Q: What are the target and the starting design?

A: The target is an HTH domain-containing protein from Natronomonas: MLRGIDAKTARGDDAAMVNVADRVDLVGEITVYVREDPPSYVSDRQRAVHEVFETLEAAGVLDPVPVVEWPEQVTSSAGEDAEPPLETYREFVDAVGRRALEPFFERRAATGSTDSIVELPAVCIALRADGAVRGLYPCWQEGTHHSIEDCIAALSRGDDIANVDPDR

The binder is a nanobody, numbered sequentially: QVQLVESGGGLVQPGGSLRLSCVDSRSNSDSLLENWYRQAPGKERELVAALLLGGRTYYADSVKGRFTISRDNAKNTVYLQMRDLKPEDTAVYYCNLIDLDTLEPTPWGQGTQVTVSS

Predicted starting complex, target first:
Amino acid sequence: MLRGIDAKTARGDDAAMVNVADRVDLVGEITVYVREDPPSYVSDRQRAVHEVFETLEAAGVLDPVPVVEWPEQVTSSAGEDAEPPLETYREFVDAVGRRALEPFFERRAATGSTDSIVELPAVCIALRADGAVRGLYPCWQEGTHHSIEDCIAALSRGDDIANVDPDR
Amino acid sequence: QVQLVESGGGLVQPGGSLRLSCVDSRSNSDSLLENWYRQAPGKERELVAALLLGGRTYYADSVKGRFTISRDNAKNTVYLQMRDLKPEDTAVYYCNLIDLDTLEPTPWGQGTQVTVSS
């Protein structure tokens, strides 16, 4: 994890070479998804997330991170060409499996239809490399909640956030 | 809600020193992102220093070697020790704290004025 001070700056007293958070050596691009038109209690959390990414960007830890708004829910229909939020949901299902997403992307039957309605989380962070998802938060894998907070803390420490096995 | 109060600014001669303070009323969290920003008249607010997790720090190039960010957990206080001050350091200084365990934003405070007279 941390390498708050590399070998060149290992003298702990030199404020001039206080370690800039080394750039996270990420192979890929991060996208942050936030719910459009959130209620006030959600908007405070989204604003804090925005402020964190602004700080990490200003500190040179991250390149600018796009923030994408998505709706509260999407309707999943068989054989239908998907709108972007539904395509994104299907991409995430392909990457980690529906069970990993279910606690945070809750599904229910649409009234009077065989369609499913999927509720999208208020905040989601994805890492992609070469067109494939390599990290995804939130998700539930092998009895562990991979939370937004875990992701953000890892980025602040300079840790890797990839949590998706590419050979699934 | 968290209230941030910056203090320690003032008028100093070039080459002088000041220590800015920011009192944070939050509980003692191990997961704080702590920043100092400054804003000179007619300019955008800029990040001056940050204390990240794991003891990592960041300083803007213009202040490296002269400024030190630190925290006293017993007092819930974040400091910006400024040395060898220059006229271009004249600005209002603001602190910003984010608790990464809760992801709650902290409102900007009033800031504290630093003026370095040539």
């Amino acid at each position: 994890m941390l390498r708050g001070i590399d070998a060149k700056t290992a003298r702990g007293d030199d404020a001039a070479m206080v370690n800039v958070a080394d750039r996270v050596d990420l192979v890929g691009e991060i996208t942050v998804y936030v719910r459009e038109d959130p209620p006030s209690y959600v908007s405070d959390r989204q604003r804090a997330v925005h402020e964190v990414f602004e700080t990490l960007e200003a500190a040179g830890v991250l390149d600018p991170v796009p923030v994408v708004e998505w709706p509260e829910q999407v309707t999943s229909s068989a054989g239908e060409d998907a709108e972007p939020p539904l395509e994104t949901y299907r991409e995430f299902v392909d990457a980690v499996g529906r069970r990993a997403l279910e606690p945070f992307f809750e599904r229910r039957a649409a009234t009077g239809s065989t369609d499913s309605i999927v509720e999208l989380p208020a905040v989601c962070i994805a890492l992609r490399a070469d067109g494939a998802v390599r990290g995804l938060y939130p998700c539930w894998q092998e009895g562990t909640h991979h939370s937004i907070e875990d992701c953000i803390a890892a980025l602040s420490r300079g840790d890797d956030i990839a949590n998706v096995d590419p050979d699934r | 809600q968290v209230q941030l109060v910056e203090s320690g600014g003032g008028l100093v001669q070039p080459g002088g020193s000041l220590r800015l303070s920011c009192v944070d009323s939050r509980s003692n969290s191990d997961s704080l992102l702590e920043n100092w920003y400054r804003q000179a008249p007619g300019k955008e607010r800029e990040l001056v220093a940050a204390l990240l997790l794991g003891g990592r720090t960041y300083y803007a190039d213009s202040v490296k070697g002269r400024f030190t960010i630190s925290r006293d957990n017993a007092k819930n206080t974040v400091y910006l020790q400024m040395r060898d001050l220059k006229p271009e350091d004249t600005a209002v200084y603001y602190c910003n704290l984010i608790d990464l365990d809760t992801l709650e934003p902290t409102p900007w405070g009033q800031g504290t004025q630093v003026t370095v007279s040539s």

All structures and outcomes here are computed, so real binding may differ.

Q: How does it sit?

A: CDR1 meets the target's helical V52 and T55. CDR2 reaches the N19–D22 loop and A153–R157, while CDR3 lies against A48, E51, V52, E149 and I152.

Q: Does Y58->I + L100->S + D101->T leave binding intact?

A: No, it greatly impairs predicted binding. Originally Y58 rests on target A59, L100 grazes target V52 and I152, and D101 brushes target E149. The variant has no reliable placement, and no single edit can be blamed.

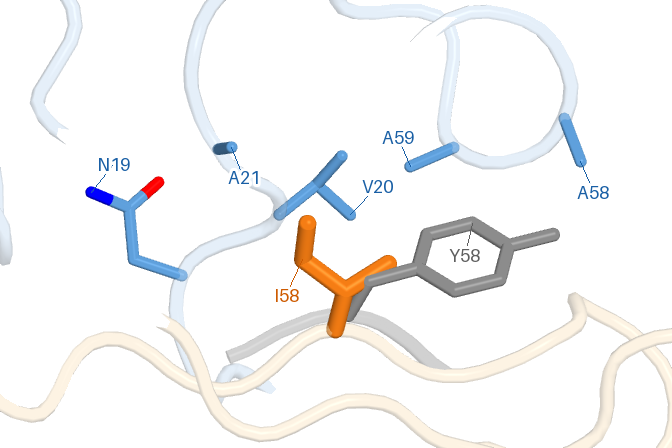
Y58->I overlaid on the earlier pose near target A58 and A59, with old side chain gray, new orange and target blue. Throughout, dashed lines are the polar contacts of just the one model drawn; the text follows the consensus of the predictions, so the two can differ.

Q: Suppose N96->F were present. Would this be a poorer binder?

A: No, it is predicted to be about as good. In CDR3, N96 hardly reaches target E51. The ring leans on that glutamate and binder Y37 gains a hydrogen bond to it, without net benefit.

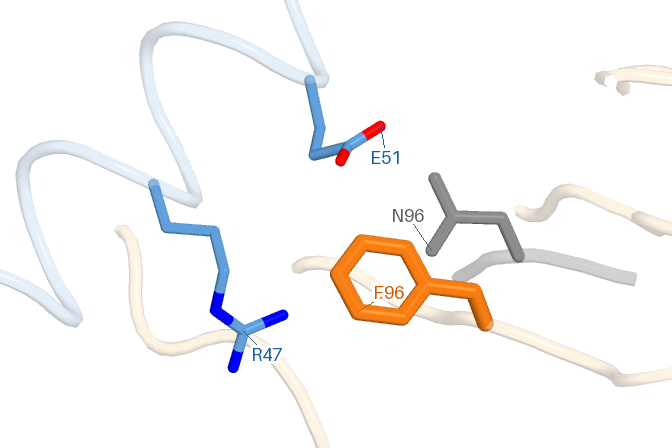
N96->F beside target R47 and E51.

Q: Is L103->S harmful or helpful to the complex?

A: Very harmful, in the prediction. This CDR3 leucine nestles against target E149 and I152, and with serine no dependable pose emerges. A small polar group probably cannot replace that nonpolar bulk.

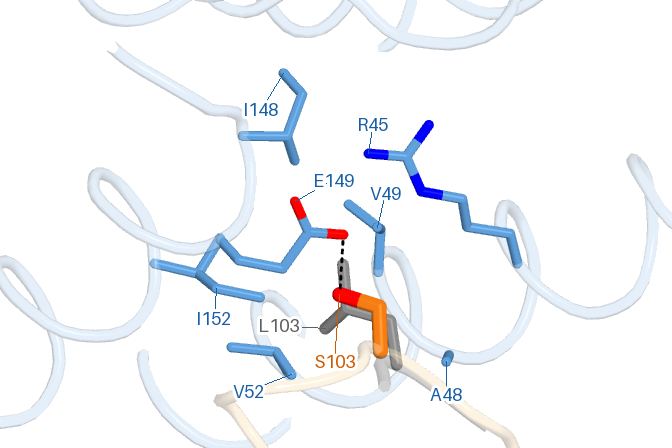
L103->S near target I148, E149 and I152.

Q: Does N96->S preserve binding?

A: Yes, and it improves predicted binding. Serine hydrogen-bonds to target E51, which asparagine only grazed, so the short hydroxyl seems well placed for the carboxylate. The binder shifts, gaining contact with target R47, A48 and A59 and losing some with R157 and A21. This becomes the working design.

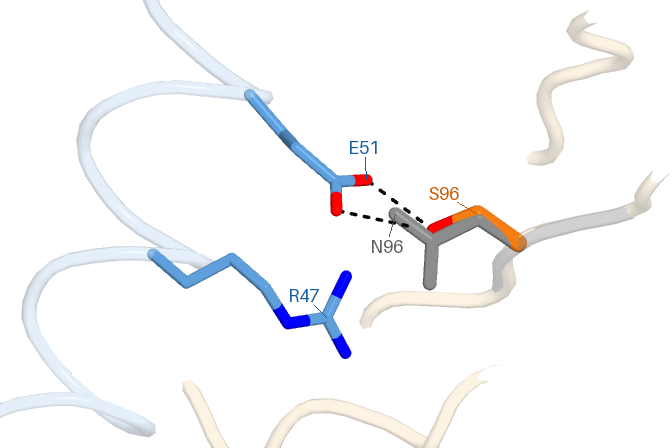
N96->S near target R47 and E51, with the old binder overlaid on the new pose.

Q: Suppose P105->R were added. Would binding suffer?

A: No, it is expected to improve. The CDR3 proline rests on target D44 and A48, whereas arginine forms a salt bridge with target E51. That charge pairing plausibly outweighs the contacts lost at target R47 and A59 as the pose moves. The edit is kept.

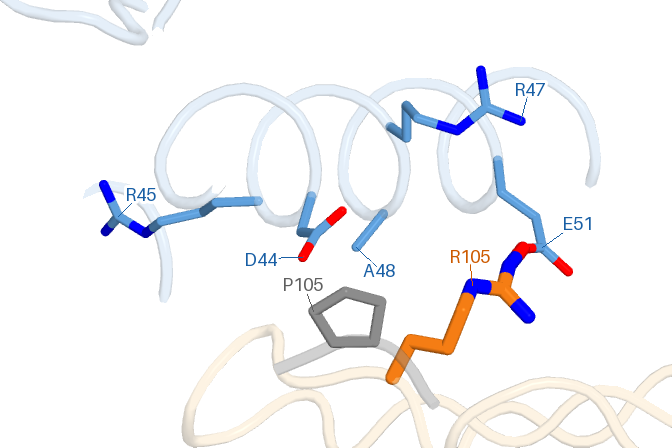
P105->R near target D44, A48 and E51.

Q: Does T57->I help or harm?

A: Neither; it is modelled as roughly neutral. In the working design, CDR2's T57 has no stable contact. Isoleucine pairs backbone to backbone with target A21, but the binder shifts and its N35 loses a hydrogen bond to target E51, perhaps offsetting the gain. T57 stays.

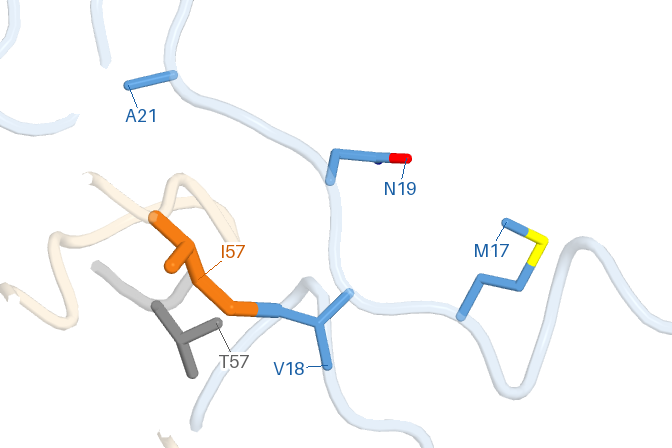
T57->I beside target N19 and A21.

Q: Does binding survive Y58->I + I98->H + L100->Y intact?

A: No, predicted binding weakens. I58 keeps target A59 but loses A58. H98 trades target A48 for a hydrogen bond to T55, and Y100 moves from target V52 to A153. Binder L33 also leaves V52, and N35 loses its hydrogen bonds. Bulkier rings may unseat the binder from this helix, though the edits cannot be separated.

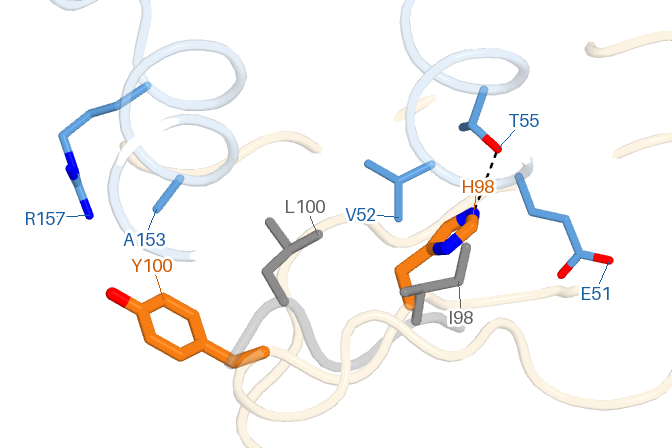
I98->H + L100->Y near target V52, T55 and A153, with the old binder overlaid on the new pose.

Q: With L33->S, would this become a poorer binder?

A: Yes, far poorer by prediction. The CDR1 leucine covers target V52 and T55, while serine holds neither. The pose slips and binder L103 loses target I148, suggesting that this hydrophobic contact steadies the wider interface.

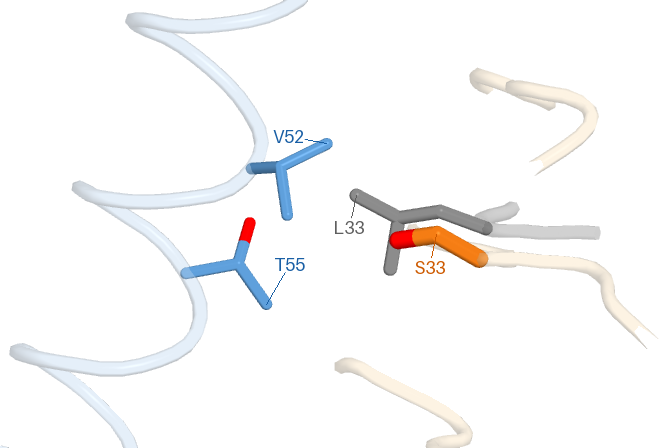
L33->S facing target V52 and T55.

Q: Is R105->H harmful or helpful?

A: Harmful, as computed. Histidine touches target A48 and hydrogen-bonds to E51, but the salt bridge disappears. Being shorter and mostly uncharged, it is probably a weaker partner for glutamate. R105 stays.

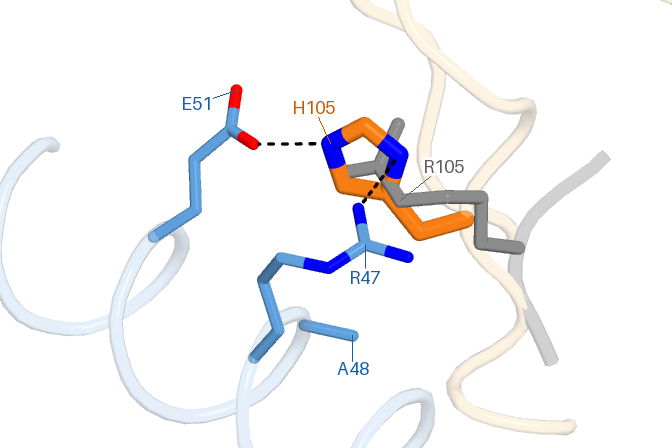
R105->H near target A48 and E51.

Q: Does T57->I + Y59->L + D101->S leave binding intact?

A: Yes, and it strengthens predicted binding. Unlike T57, I57 pairs with the backbone of target N19 and A21 and rests on V20. Binder position 59 makes no lasting contact before or after, and 101 still just brushes target E149. As the pose adjusts, binder L52 reaches target L56 and binder L53 engages target A153 and S156, though N35 releases target E51.

Since T57->I alone is neutral, at least one companion edit seems to matter. Removing a negative charge near E149 might help, but that is not isolated. All three join the working design.

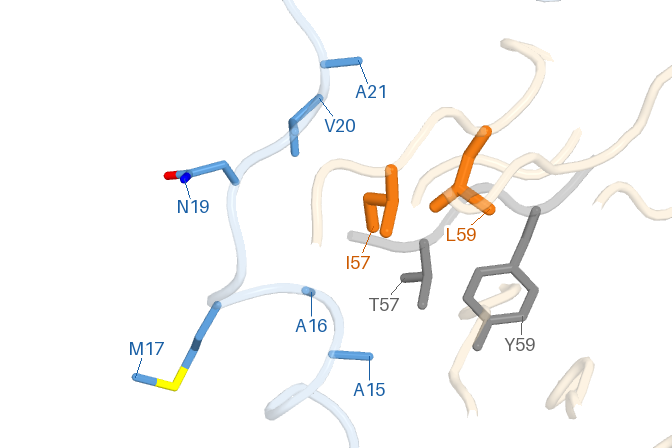
T57->I + Y59->L beside target N19, V20 and A21.

Q: Suppose S101->V were present. Would the binder be poorer?

A: Yes, in the prediction. Both residues merely skim target E149, so direct contact explains little. The pose changes and neighboring L100 loses target I152, perhaps because branched valine alters CDR3's shape. S101 stays.

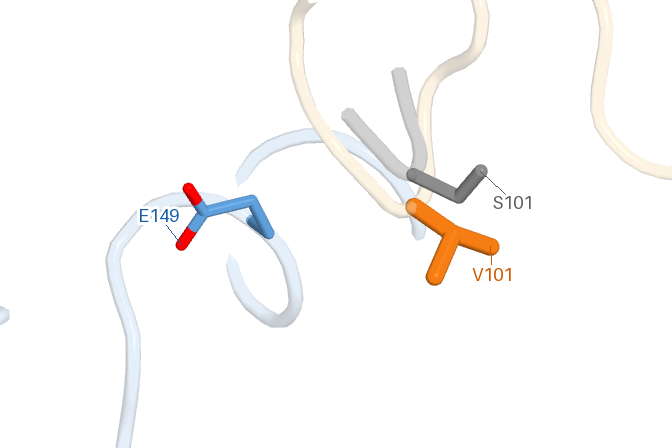
S101->V near target E149.

Q: Would L103->Q harm or help the complex?

A: It is predicted to do great harm. Leucine lies against target R45, I148, E149 and I152. Glutamine gains target V49 and a hydrogen bond to E149 but loses I152. Together with the serine result, this suggests the pocket needs nonpolar character as well as size.

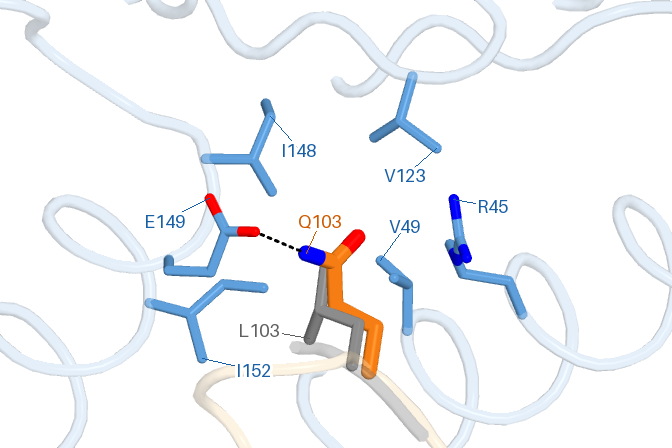
L103->Q among target R45, V49, I148, E149 and I152.

Q: Does N35->D leave binding undamaged?

A: No, modelled binding is impaired. CDR1's N35 hydrogen-bonds to target T55, while aspartate finds no stable partner. The binder moves, and its framework residues Y37 and L47 lose target E51 and T55, respectively. Repulsion from nearby E51 is a plausible cause.

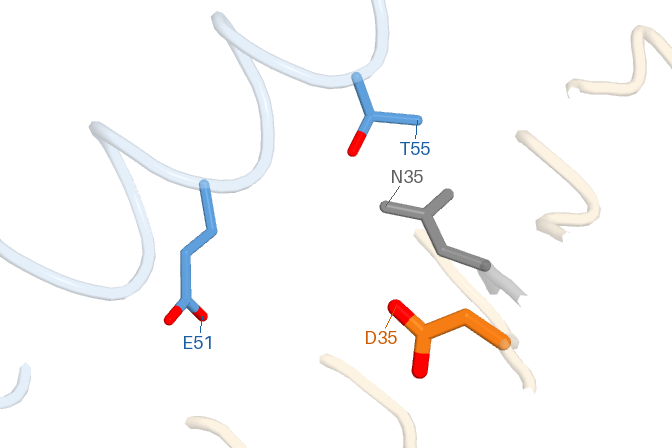
N35->D near target E51 and T55.

Q: Suppose CDR2 carried L53->G + G55->L + R56->Y. Would it bind more poorly?

A: Yes, that is the prediction. G53 gives up leucine's hold on target A153, S156 and R157. L55 reaches target R157, where glycine only grazed N19. Y56 exchanges arginine's hydrogen bonds to the target backbone at D22 and S156 for one to R23. Binder I57's backbone pairing also vanishes. The new contacts apparently cannot compensate, though each edit's share is unknown.

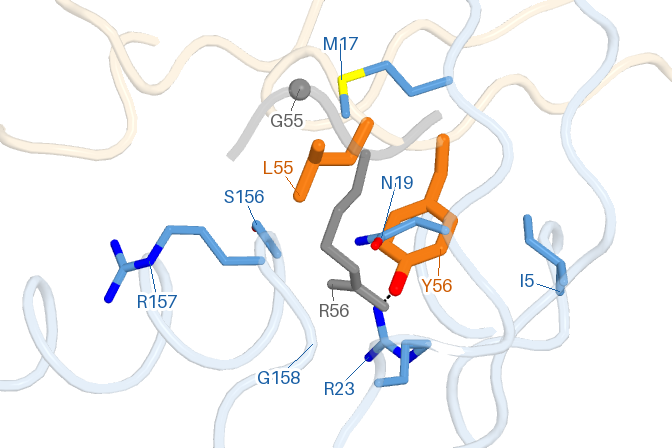
G55->L + R56->Y near target N19, R23 and R157.

Q: Is G54->A helpful or harmful?

A: Neither; the computed effect is roughly neutral. This CDR2 glycine skims target N19 and R157, and alanine only R157. Binder R56 gains a salt bridge with target D22 without a clear benefit, so G54 stays.

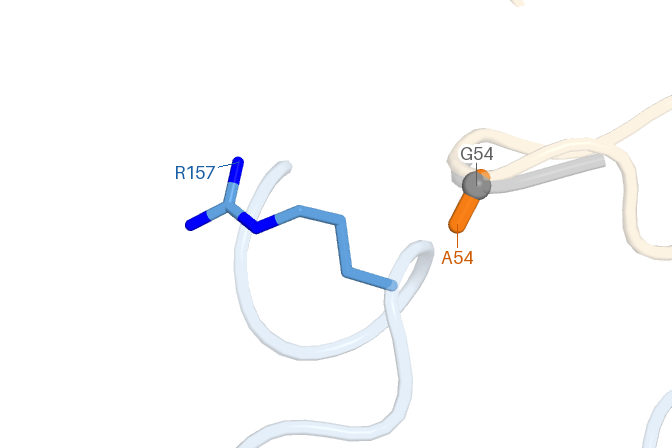
G54->A beside target R157.

Q: Which design is best overall?

A: The one carrying T57->I + Y59->L + N96->S + D101->S + P105->R. It is predicted to bind far better than the start, with a confidently modelled interface: QVQLVESGGGLVQPGGSLRLSCVDSRSNSDSLLENWYRQAPGKERELVAALLLGGRIYLADSVKGRFTISRDNAKNTVYLQMRDLKPEDTAVYYCSLIDLSTLERTPWGQGTQVTVSS

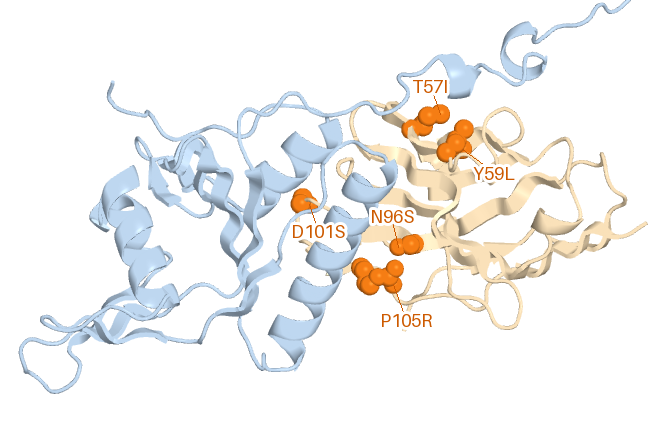
The final complex, with target pale blue, binder pale orange and side chains differing from the start as orange spheres.

Q: What does this target want from a binder?

A: The predictions favor leucine at binder 33, over target V52 and T55, and at 103, against target I148 and I152, with I98 and L100 adding nonpolar cover. Target E51 is best met by a small hydroxyl at binder 96 and a positive arginine at 105, beside neutral N35 bonding to target T55. In CDR2, they favor keeping L53 and R56 against target S156 and R157, with I57 pairing along the target's N19–A21 backbone.

They disfavor polar replacements at binder 33 or 103, an acid at 35, valine at 101 and histidine at 105. An extra hydrogen bond or salt bridge does not by itself ensure better predicted binding, especially when hydrophobic packing is lost.